Side-chain changes in a minibinder against a putative oxidoreductase

The target was a putative oxidoreductase from Pseudomonadota, possibly a single domain of the protein. Its site combined a strand available for backbone pairing with largely nonpolar surfaces on neighboring helices and loops. All structures and effects on binding described here came from computation rather than experiment.

Target sequence: MLNALEGVSLQAVKEVFATNTLGTIAMTQAVLPQFRQRRSGVIVNITSAVTLKPLPLLAAYTASKAAVNAFTESLAIELKPFNIRVGLILPGRAPATRFGENAQRIMGDIPAEYAELSQQIFNEMRNDSARVTYPIDVAKAVWHVVNDPNAPMRLPAGEDALHMAGTN

Starting binder, 75 residues: MTAEEIIEILELAFDAFGWENVNLVRFEVQPDGSKVLRVYLIDEDGDRVEIEIRDDSPDPVEEFKEAVRRARERR

The two are predicted to dock like this:
């Protein structure tokens, strides 16, 4: 969801939270009895680098992903006695080709009062930037969490995400 | 499953659905030592889908590709 908060219905916000926040909680709840009984397992939740360094036009989306960050960090503490590891992958922005078809529709939905801001954001997304996130970056980050018990709780995935985190 | 197979499966998931639609990855070792990878995603209809690949799959990557094709073609 990319829109000024003023242009987003509460129903749309509710749907974003239902998908990103409640959906993740429900799927996690479903596996916990088995993981606890076996005293093993790794749970990896996928959120976003915007929760580290927020961007305009993403207020509701960022909130929904930040809720998962907080949920996961609290959960990690209570699951540690059961030898269950939990981690967060914070991917950055996909290459512009993934947003191309949606960009035209999304720009039409943004209130006219935000036109200058939205144009600036879409220009940055279309710019030839070296810093984006690719599927392989996210895949390797997930494997890092799965394979390394010393992986950071919040692991940025992708060159842009690393820059947003200030990690080099 | 090897590390390379797991990474390839995850890359396919993220490439096919984007990481906004792949919300949770679960990895576990069963009591018999075998491994299970589960990927949870949202399909085009907004429905939650679980794809499970077990260590005893003769071709885990191909099995995952078939599961992705089925999920993308469904309704």
């Amino acid at each position: 969801m990319l829109n000024a908060l003023e242009g987003v219905s509460l129903q749309a916000v509710k749907e974003v939270f239902a998908t990103n926040t409640l959906g993740t909680i429900a799927m996690t709840q479903a596996v916990l009895p088995q993981f606890r009984q076996r005293r093993s397992g790794v749970i990896v939740n996928i959120t976003s680098a915007v929760t580290l360094k927020p961007l305009p036009l993403l207020a509701a989306y960022t909130a929904s992903k930040a809720a998962v960050n907080a949920f996961t960090e609290s959960l990690a503490i209570e699951l540690k006695p059961f030898n269950i590891r939990v981690g967060l992958i914070l991917p950055g922005r996909a290459p512009a080709t993934r947003f191309g078809e949606n960009a035209q529709r999304i720009m039409g939905d943004i209130p006219a009062e935000y036109a200058e801001l939205s144009q600036q954001i879409f220009n940055e997304m279309r710019n030839d930037s070296a810093r984006v996130t690719y599927p392989i970056d996210v895949a390797k980050a997930v494997w890092h969490v799965v394979n390394d018990p010393n992986a950071p709780m919040r692991l940025p995935a992708g060159e842009d995400a690393l820059h947003m985190a200030g990690t080099n | 499953m090897t590390a390379e197979e797991i990474i390839e499966i995850l890359e396919l998931a993220f490439d096919a659905f984007g990481w906004e639609n792949v919300n949770l990855v679960r990895f576990e070792v069963q009591p018999d030592g075998s491994k299970v990878l589960r990927v949870y995603l949202i399909d085009e209809d907004g429905d939650r889908v679980e794809i499970e690949i077990r260590d005893d799959s003769p071709d885990p990557v191909e099995e995952f590709k078939e599961a992705v094709r089925r999920a993308r073609e469904r309704r």

The binder's first strand paired with target Val42, Val44 and Ile46, while its first helix lay along the target helix spanning Pro135 to Trp143. Each variant was made from, and compared with, the best design so far, called the reference. Changes always denote binder residues.

The variant p.Ile7Val + p.Phe27Met ranked lower than the starting design. Val7 in the helix still touched target Trp143, and Met27 in the strand kept its backbone bond to target Val42 and its contact with Val146. Smaller or more flexible side chains may have covered these nonpolar partners less well.

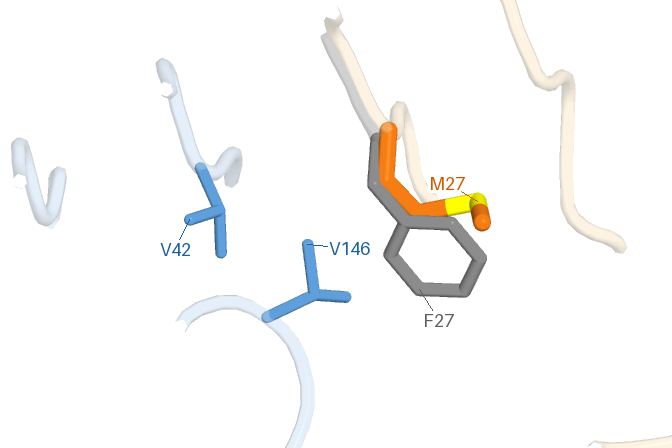
The p.Phe27Met change, with the old side chain gray, the new one orange, and target Val42 and Val146 blue. These views use one predicted model apiece and draw its polar contacts as dashes; the text goes by what most predictions agree on, which may be fewer bonds.

In the loop after the helix, p.Gly18Asp + p.Val22Ile was computed to be unfavorable. Asp18 formed a salt bridge with target Arg98, which glycine had only grazed, while position 22 stayed at the fringe of target Ile46. These contacts did not explain the decline, although lost glycine flexibility might have contributed.

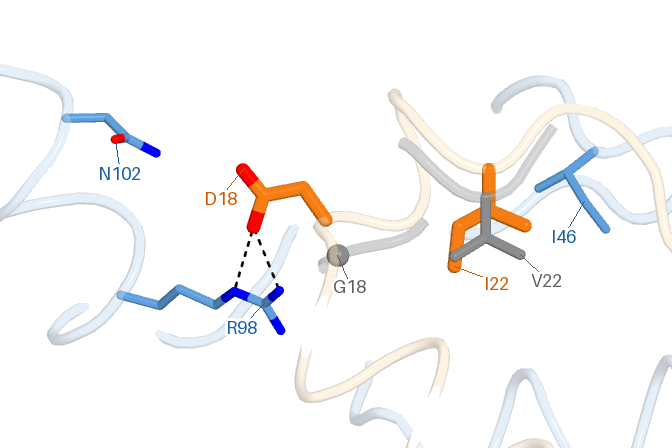
The p.Gly18Asp + p.Val22Ile changes with target Ile46, Arg98 and Asn102.

The pair p.Ala3Tyr + p.Glu20Met was predicted to impair binding greatly. The two positions kept their respective target partners, Trp143 and Tyr61, but binder Phe27 lost its backbone bond to target Val42. Bulk at the start of the helix may have disturbed the fit, though neither change was tested alone.

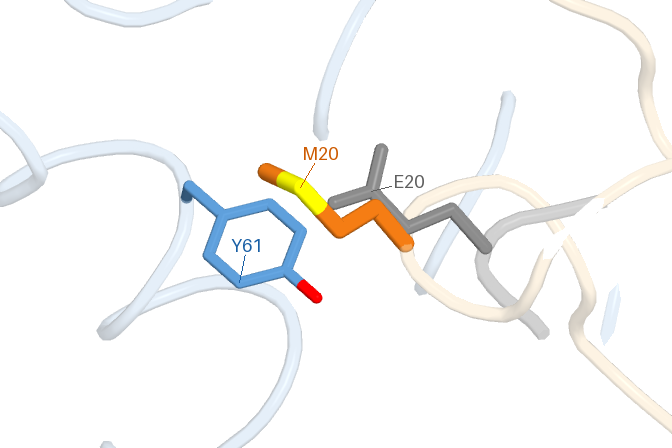
The p.Glu20Met change beside target Tyr61.

With p.Glu11Asp + p.Trp19Lys, the design ranked far lower. Glu11 had rested on target Pro135 and Ile136, and loop residue Trp19 had filled a pocket lined by target Pro91, Ala94, Thr133, Tyr134, Pro135 and Val138. The variant could not be placed reliably. Exchanging a well-packed ring for a charge was a plausible cause, but the shorter acid could also have mattered.

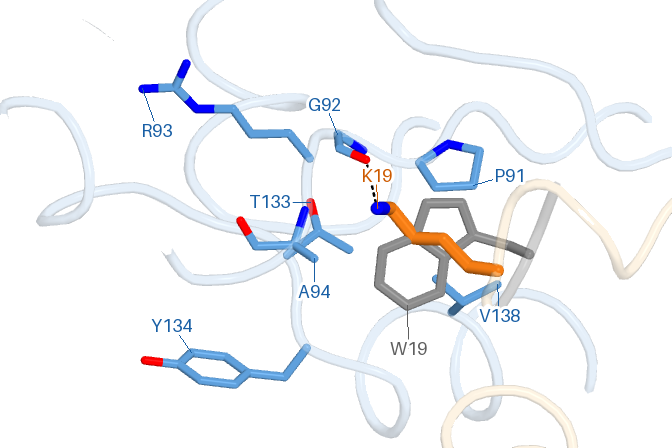
The p.Trp19Lys change with target residues including Pro91, Ala94, Tyr134 and Val138.

The single change p.Ala3Leu was computed to be strongly unfavorable. Leucine reached target Ala139 as well as Trp143, but the binder shifted, separating its Ile7, Leu10 and Glu11 from target Trp143, Val142 and Ile136, respectively. Consistent with the tyrosine variant, this suggested that a small residue here let the helix seat closely.

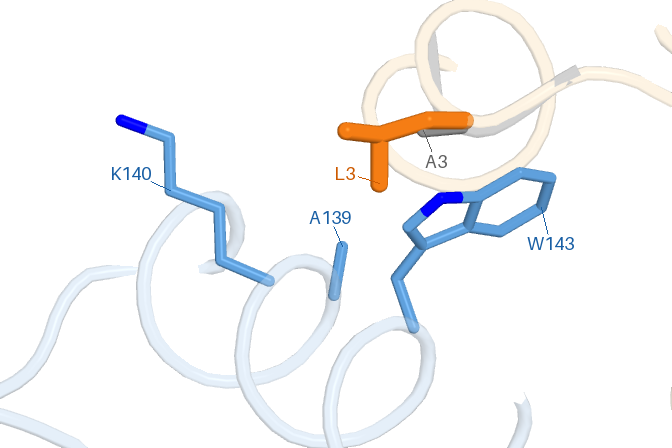
The p.Ala3Leu change near target Ala139, Lys140 and Trp143, with the old binder overlaid on the new pose.

One helical turn along, p.Ile6Val ranked lower. Both residues leaned on target Trp143, but valine, one carbon smaller, probably covered less of the indole ring.

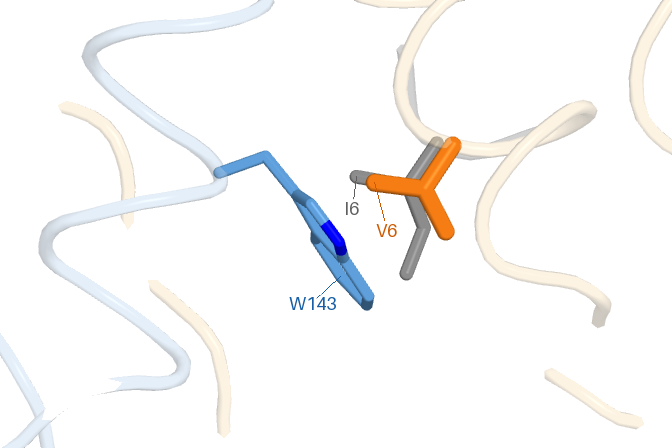
The p.Ile6Val change beside target Trp143.

In the first strand, p.Glu28Asp + p.Gln30Asp was predicted to impair binding. Asp28 only brushed target Phe35, against which glutamate had packed, and position 30 remained marginal to target Arg38. The binder's Val29 backbone gained a hydrogen bond to that arginine, but pairing with target Val42 and Ile46 was lost, suggesting a strand loosened at both ends.

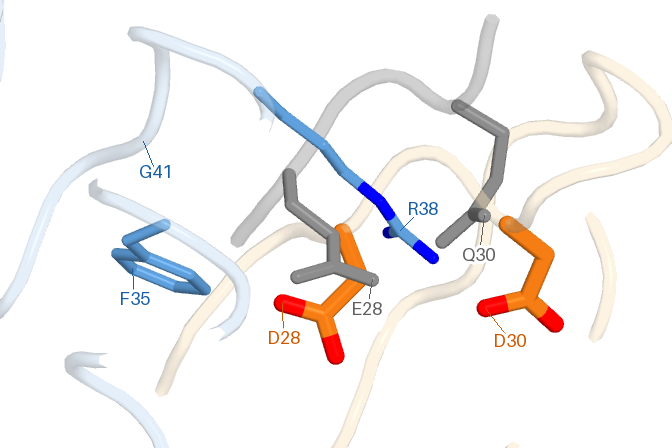
The p.Glu28Asp + p.Gln30Asp changes with target Phe35, Arg38 and Gly41.

The variant p.Leu10Phe + p.Leu24Tyr ranked far lower. Phe10 retained the helix contacts with target Ala139 and Val142, and Tyr24 in the strand touched target Thr24 in addition to Met27. Binder Phe27 lost its backbone bond to target Val42, so one or both rings may have crowded the interface.

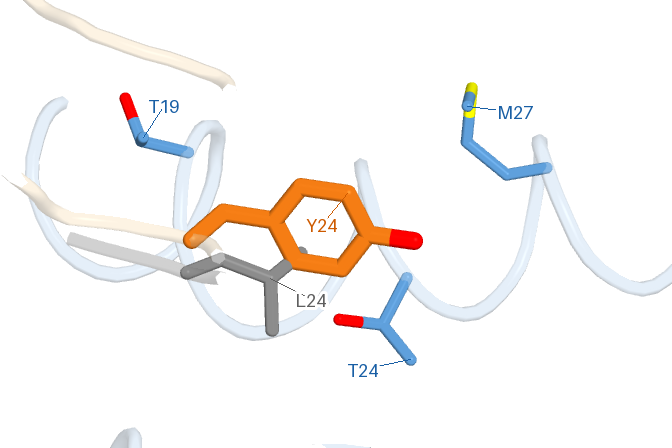
The p.Leu24Tyr change near target Thr19, Thr24 and Met27, with the old binder overlaid on the new pose.

The helix change p.Ala16Ile was computed to be roughly neutral. Alanine had scarcely reached target Arg98, and isoleucine found no lasting partner, so its added nonpolar surface apparently went unused.

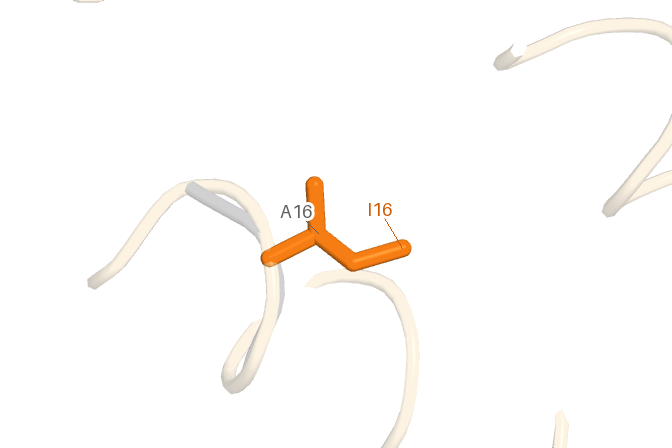
The p.Ala16Ile change, with no target residue close enough to draw.

The combination p.Phe27Asp + p.Arg48Asn was predicted to impair binding. Asp27 gave up both the backbone bond to target Val42 and the packing against Val146, a poor partner for a carboxylate. Position 48, in the third strand, lost only glancing contacts with target Gly23 and Ala26. Hydrogen bonds to target Ile46 and Gly92 also disappeared, despite new contacts from binder Glu20 and Val22.

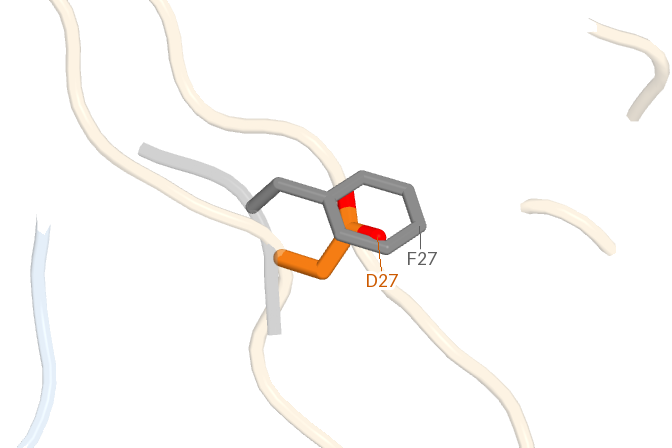
The p.Phe27Asp change, with the old binder overlaid on the new pose and no target residue within drawing range.

On its own, p.Phe14Gln ranked far lower. From the helix, phenylalanine had bridged target Ile46 in the strand and target Pro135, Val138, Ala139 and Val142. Glutamine merely skimmed the surface, and the binder shifted, displacing its Ile7 and Leu10 from their partners. The ring appeared to be a hydrophobic anchor that an amide could not replace.

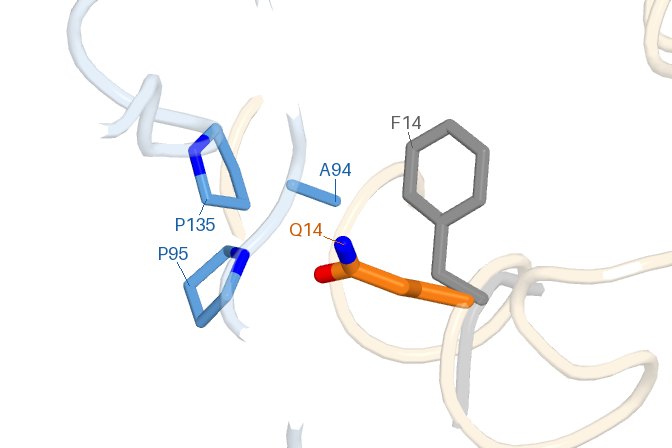
The p.Phe14Gln change near target Ala94, Pro95 and Pro135, with the old binder overlaid on the new pose.

The variant p.Glu11Gln + p.Val29His was computed to be unfavorable. Gln11 stayed against target Pro135 and Ile136, while His29, like valine, made only slight contact around target Ser40. Elsewhere, binder Trp19 and Asn23 lost hydrogen bonds to target Gly92 and Ile46, which may have accounted for the decline.

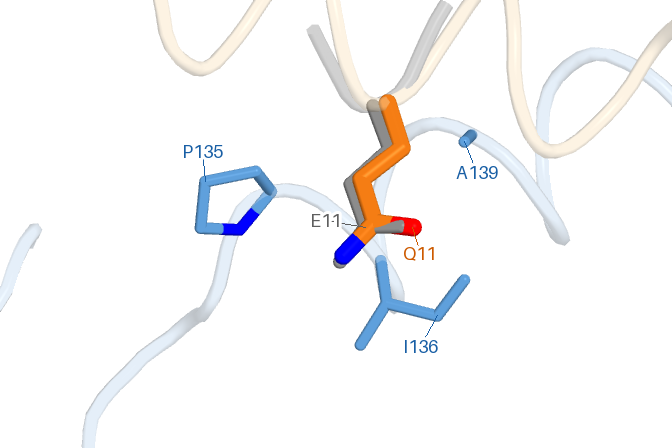
The p.Glu11Gln change with target Pro135, Ile136 and Ala139.

Predicted binding was essentially unchanged by p.Leu24Val. Valine kept leucine's contact with target Met27 and added Thr24, suggesting that leucine's extra length contributed little.

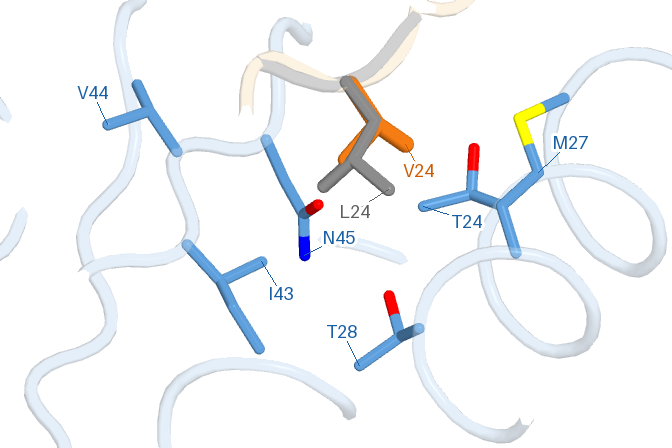
The p.Leu24Val change with target residues including Thr24, Met27 and Ile43.

The loop change p.Trp19Tyr ranked about level with the reference. Tyrosine occupied the same pocket, hydrogen bonding to the target backbone at Thr133 and Tyr134 instead of Gly92. The pocket seemed to accept either aromatic ring with its polar group. The starting design remained the reference.

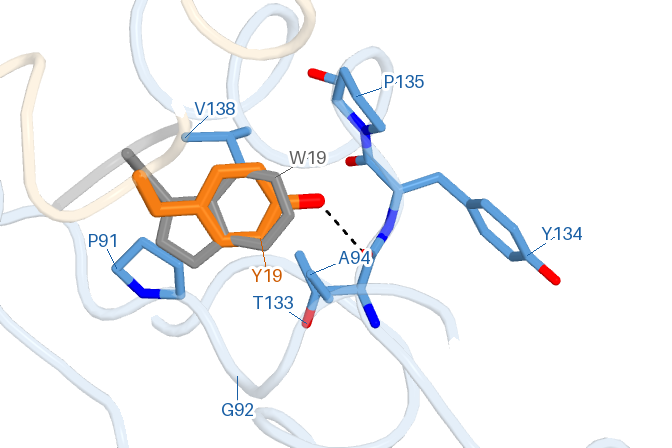
The p.Trp19Tyr change with target residues including Pro91, Gly92, Thr133 and Tyr134.

The strand change p.Leu24Gln was predicted to improve binding. Whereas leucine had rested on target Met27, glutamine hydrogen bonded to target Thr28 and Asn45 and packed against Ile43. Its slender, flexible amide apparently satisfied polar groups that leucine, valine and tyrosine had not engaged. This variant became the reference.

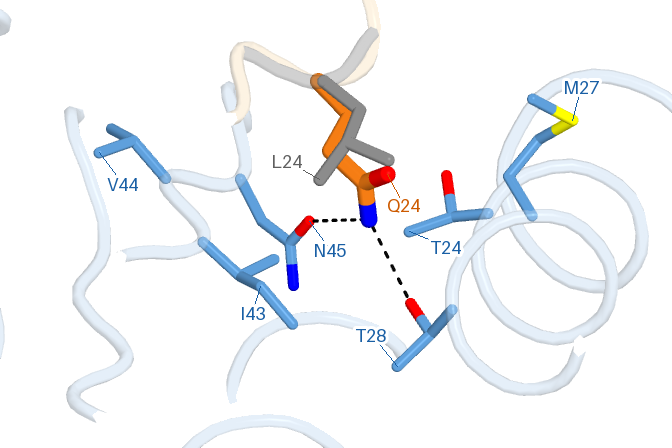
The p.Leu24Gln change with target residues including Met27, Thr28, Ile43 and Asn45.

At the adjacent position, p.Asn23Gln ranked about the same as the new reference and was not kept. Both amides hydrogen bonded to the backbone of target Thr19, and pairing with target Ile46 persisted. Some contacts with target Phe35 and Arg38 were lost farther along the strand, without evident cost.

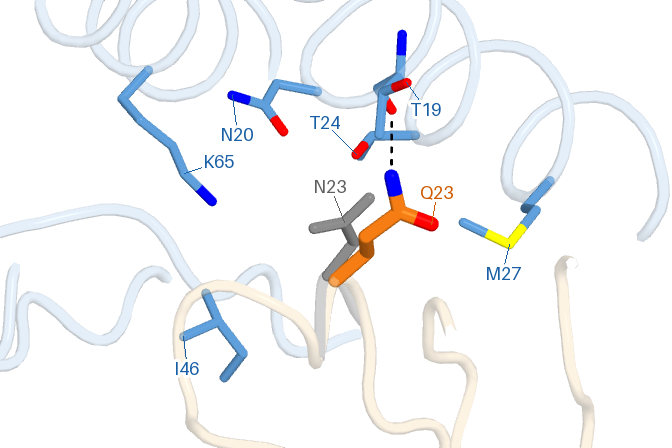
The p.Asn23Gln change with target residues including Thr19, Ile46 and Lys65.

The pair p.Arg26Leu + p.Glu44Asp was computed to be favorable. Leu26 kept arginine's contacts with target Val31 and Ile43 but not Phe35, and the binder's Val29 backbone gained a hydrogen bond to target Ser40. Loop position 44 had no stable target contact before or after. Leucine plausibly suited the nonpolar patch better than a charged residue, although its contribution was not isolated. Both changes joined Gln24 in the reference.

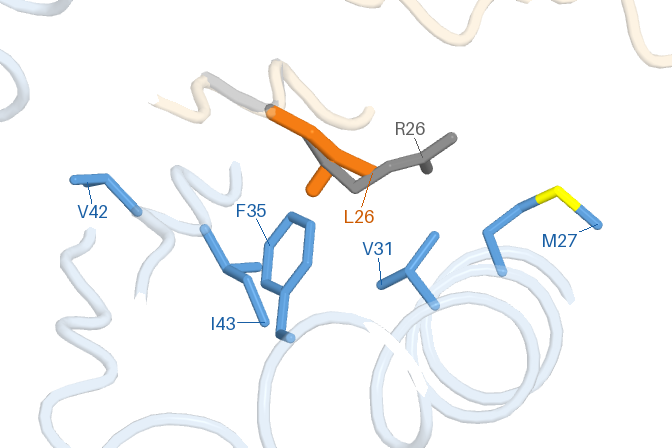
The p.Arg26Leu change with target residues including Val31, Phe35 and Ile43.

In the helix, p.Ile9Lys ranked lower and was not kept. Neither side chain consistently met the target, yet binder Phe14 lost contact with target Ile46, and binder Trp19 traded its bond to target Gly92 and contact with Tyr134 for packing against Gly92 and Arg93. The effect was presumably indirect, perhaps through the binder's own fold.

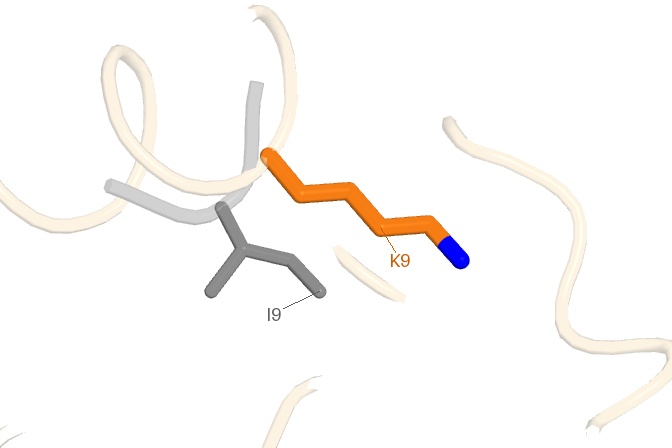
The p.Ile9Lys change, with no target residue near enough to appear.

The best design overall carried p.Leu24Gln + p.Arg26Leu + p.Glu44Asp. It ranked far higher than the start, and its interface was predicted with confidence.

Final sequence: MTAEEIIEILELAFDAFGWENVNQVLFEVQPDGSKVLRVYLIDDDGDRVEIEIRDDSPDPVEEFKEAVRRARERR

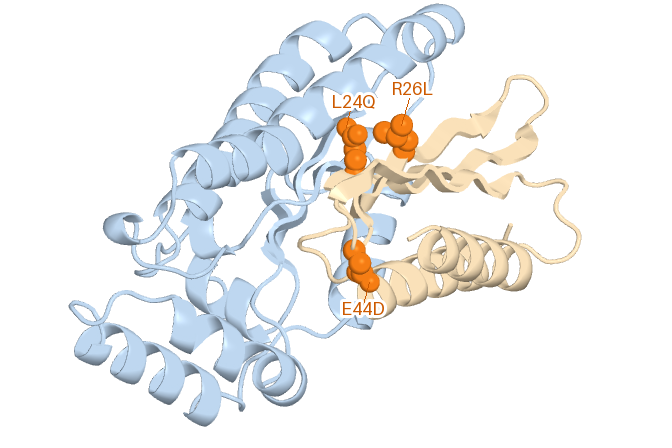
The final complex, with the target pale blue, the binder pale orange, and the side chains from p.Leu24Gln + p.Arg26Leu + p.Glu44Asp as orange spheres.

The predictions favored a binder whose residues 23, 25 and 27 paired by their backbones with target Ile46, Val44 and Val42. Along that strand they preferred glutamine at 24 to reach target Thr28 and Asn45 and, on the evidence of paired changes, leucine at 26 and phenylalanine at 27 against nonpolar surfaces. The helix did best with a small Ala3, isoleucines at 6 and 7 around target Trp143, Leu10, and the Phe14 anchor, followed by tryptophan or tyrosine at loop position 19. The predictions argued against bulk at 3, a shorter side chain at 6, lysine at 9 and a polar residue at 14, and less directly against charge at 19 or 27. Added contacts generally did not compensate when the helix shifted or the strands lost their pairing.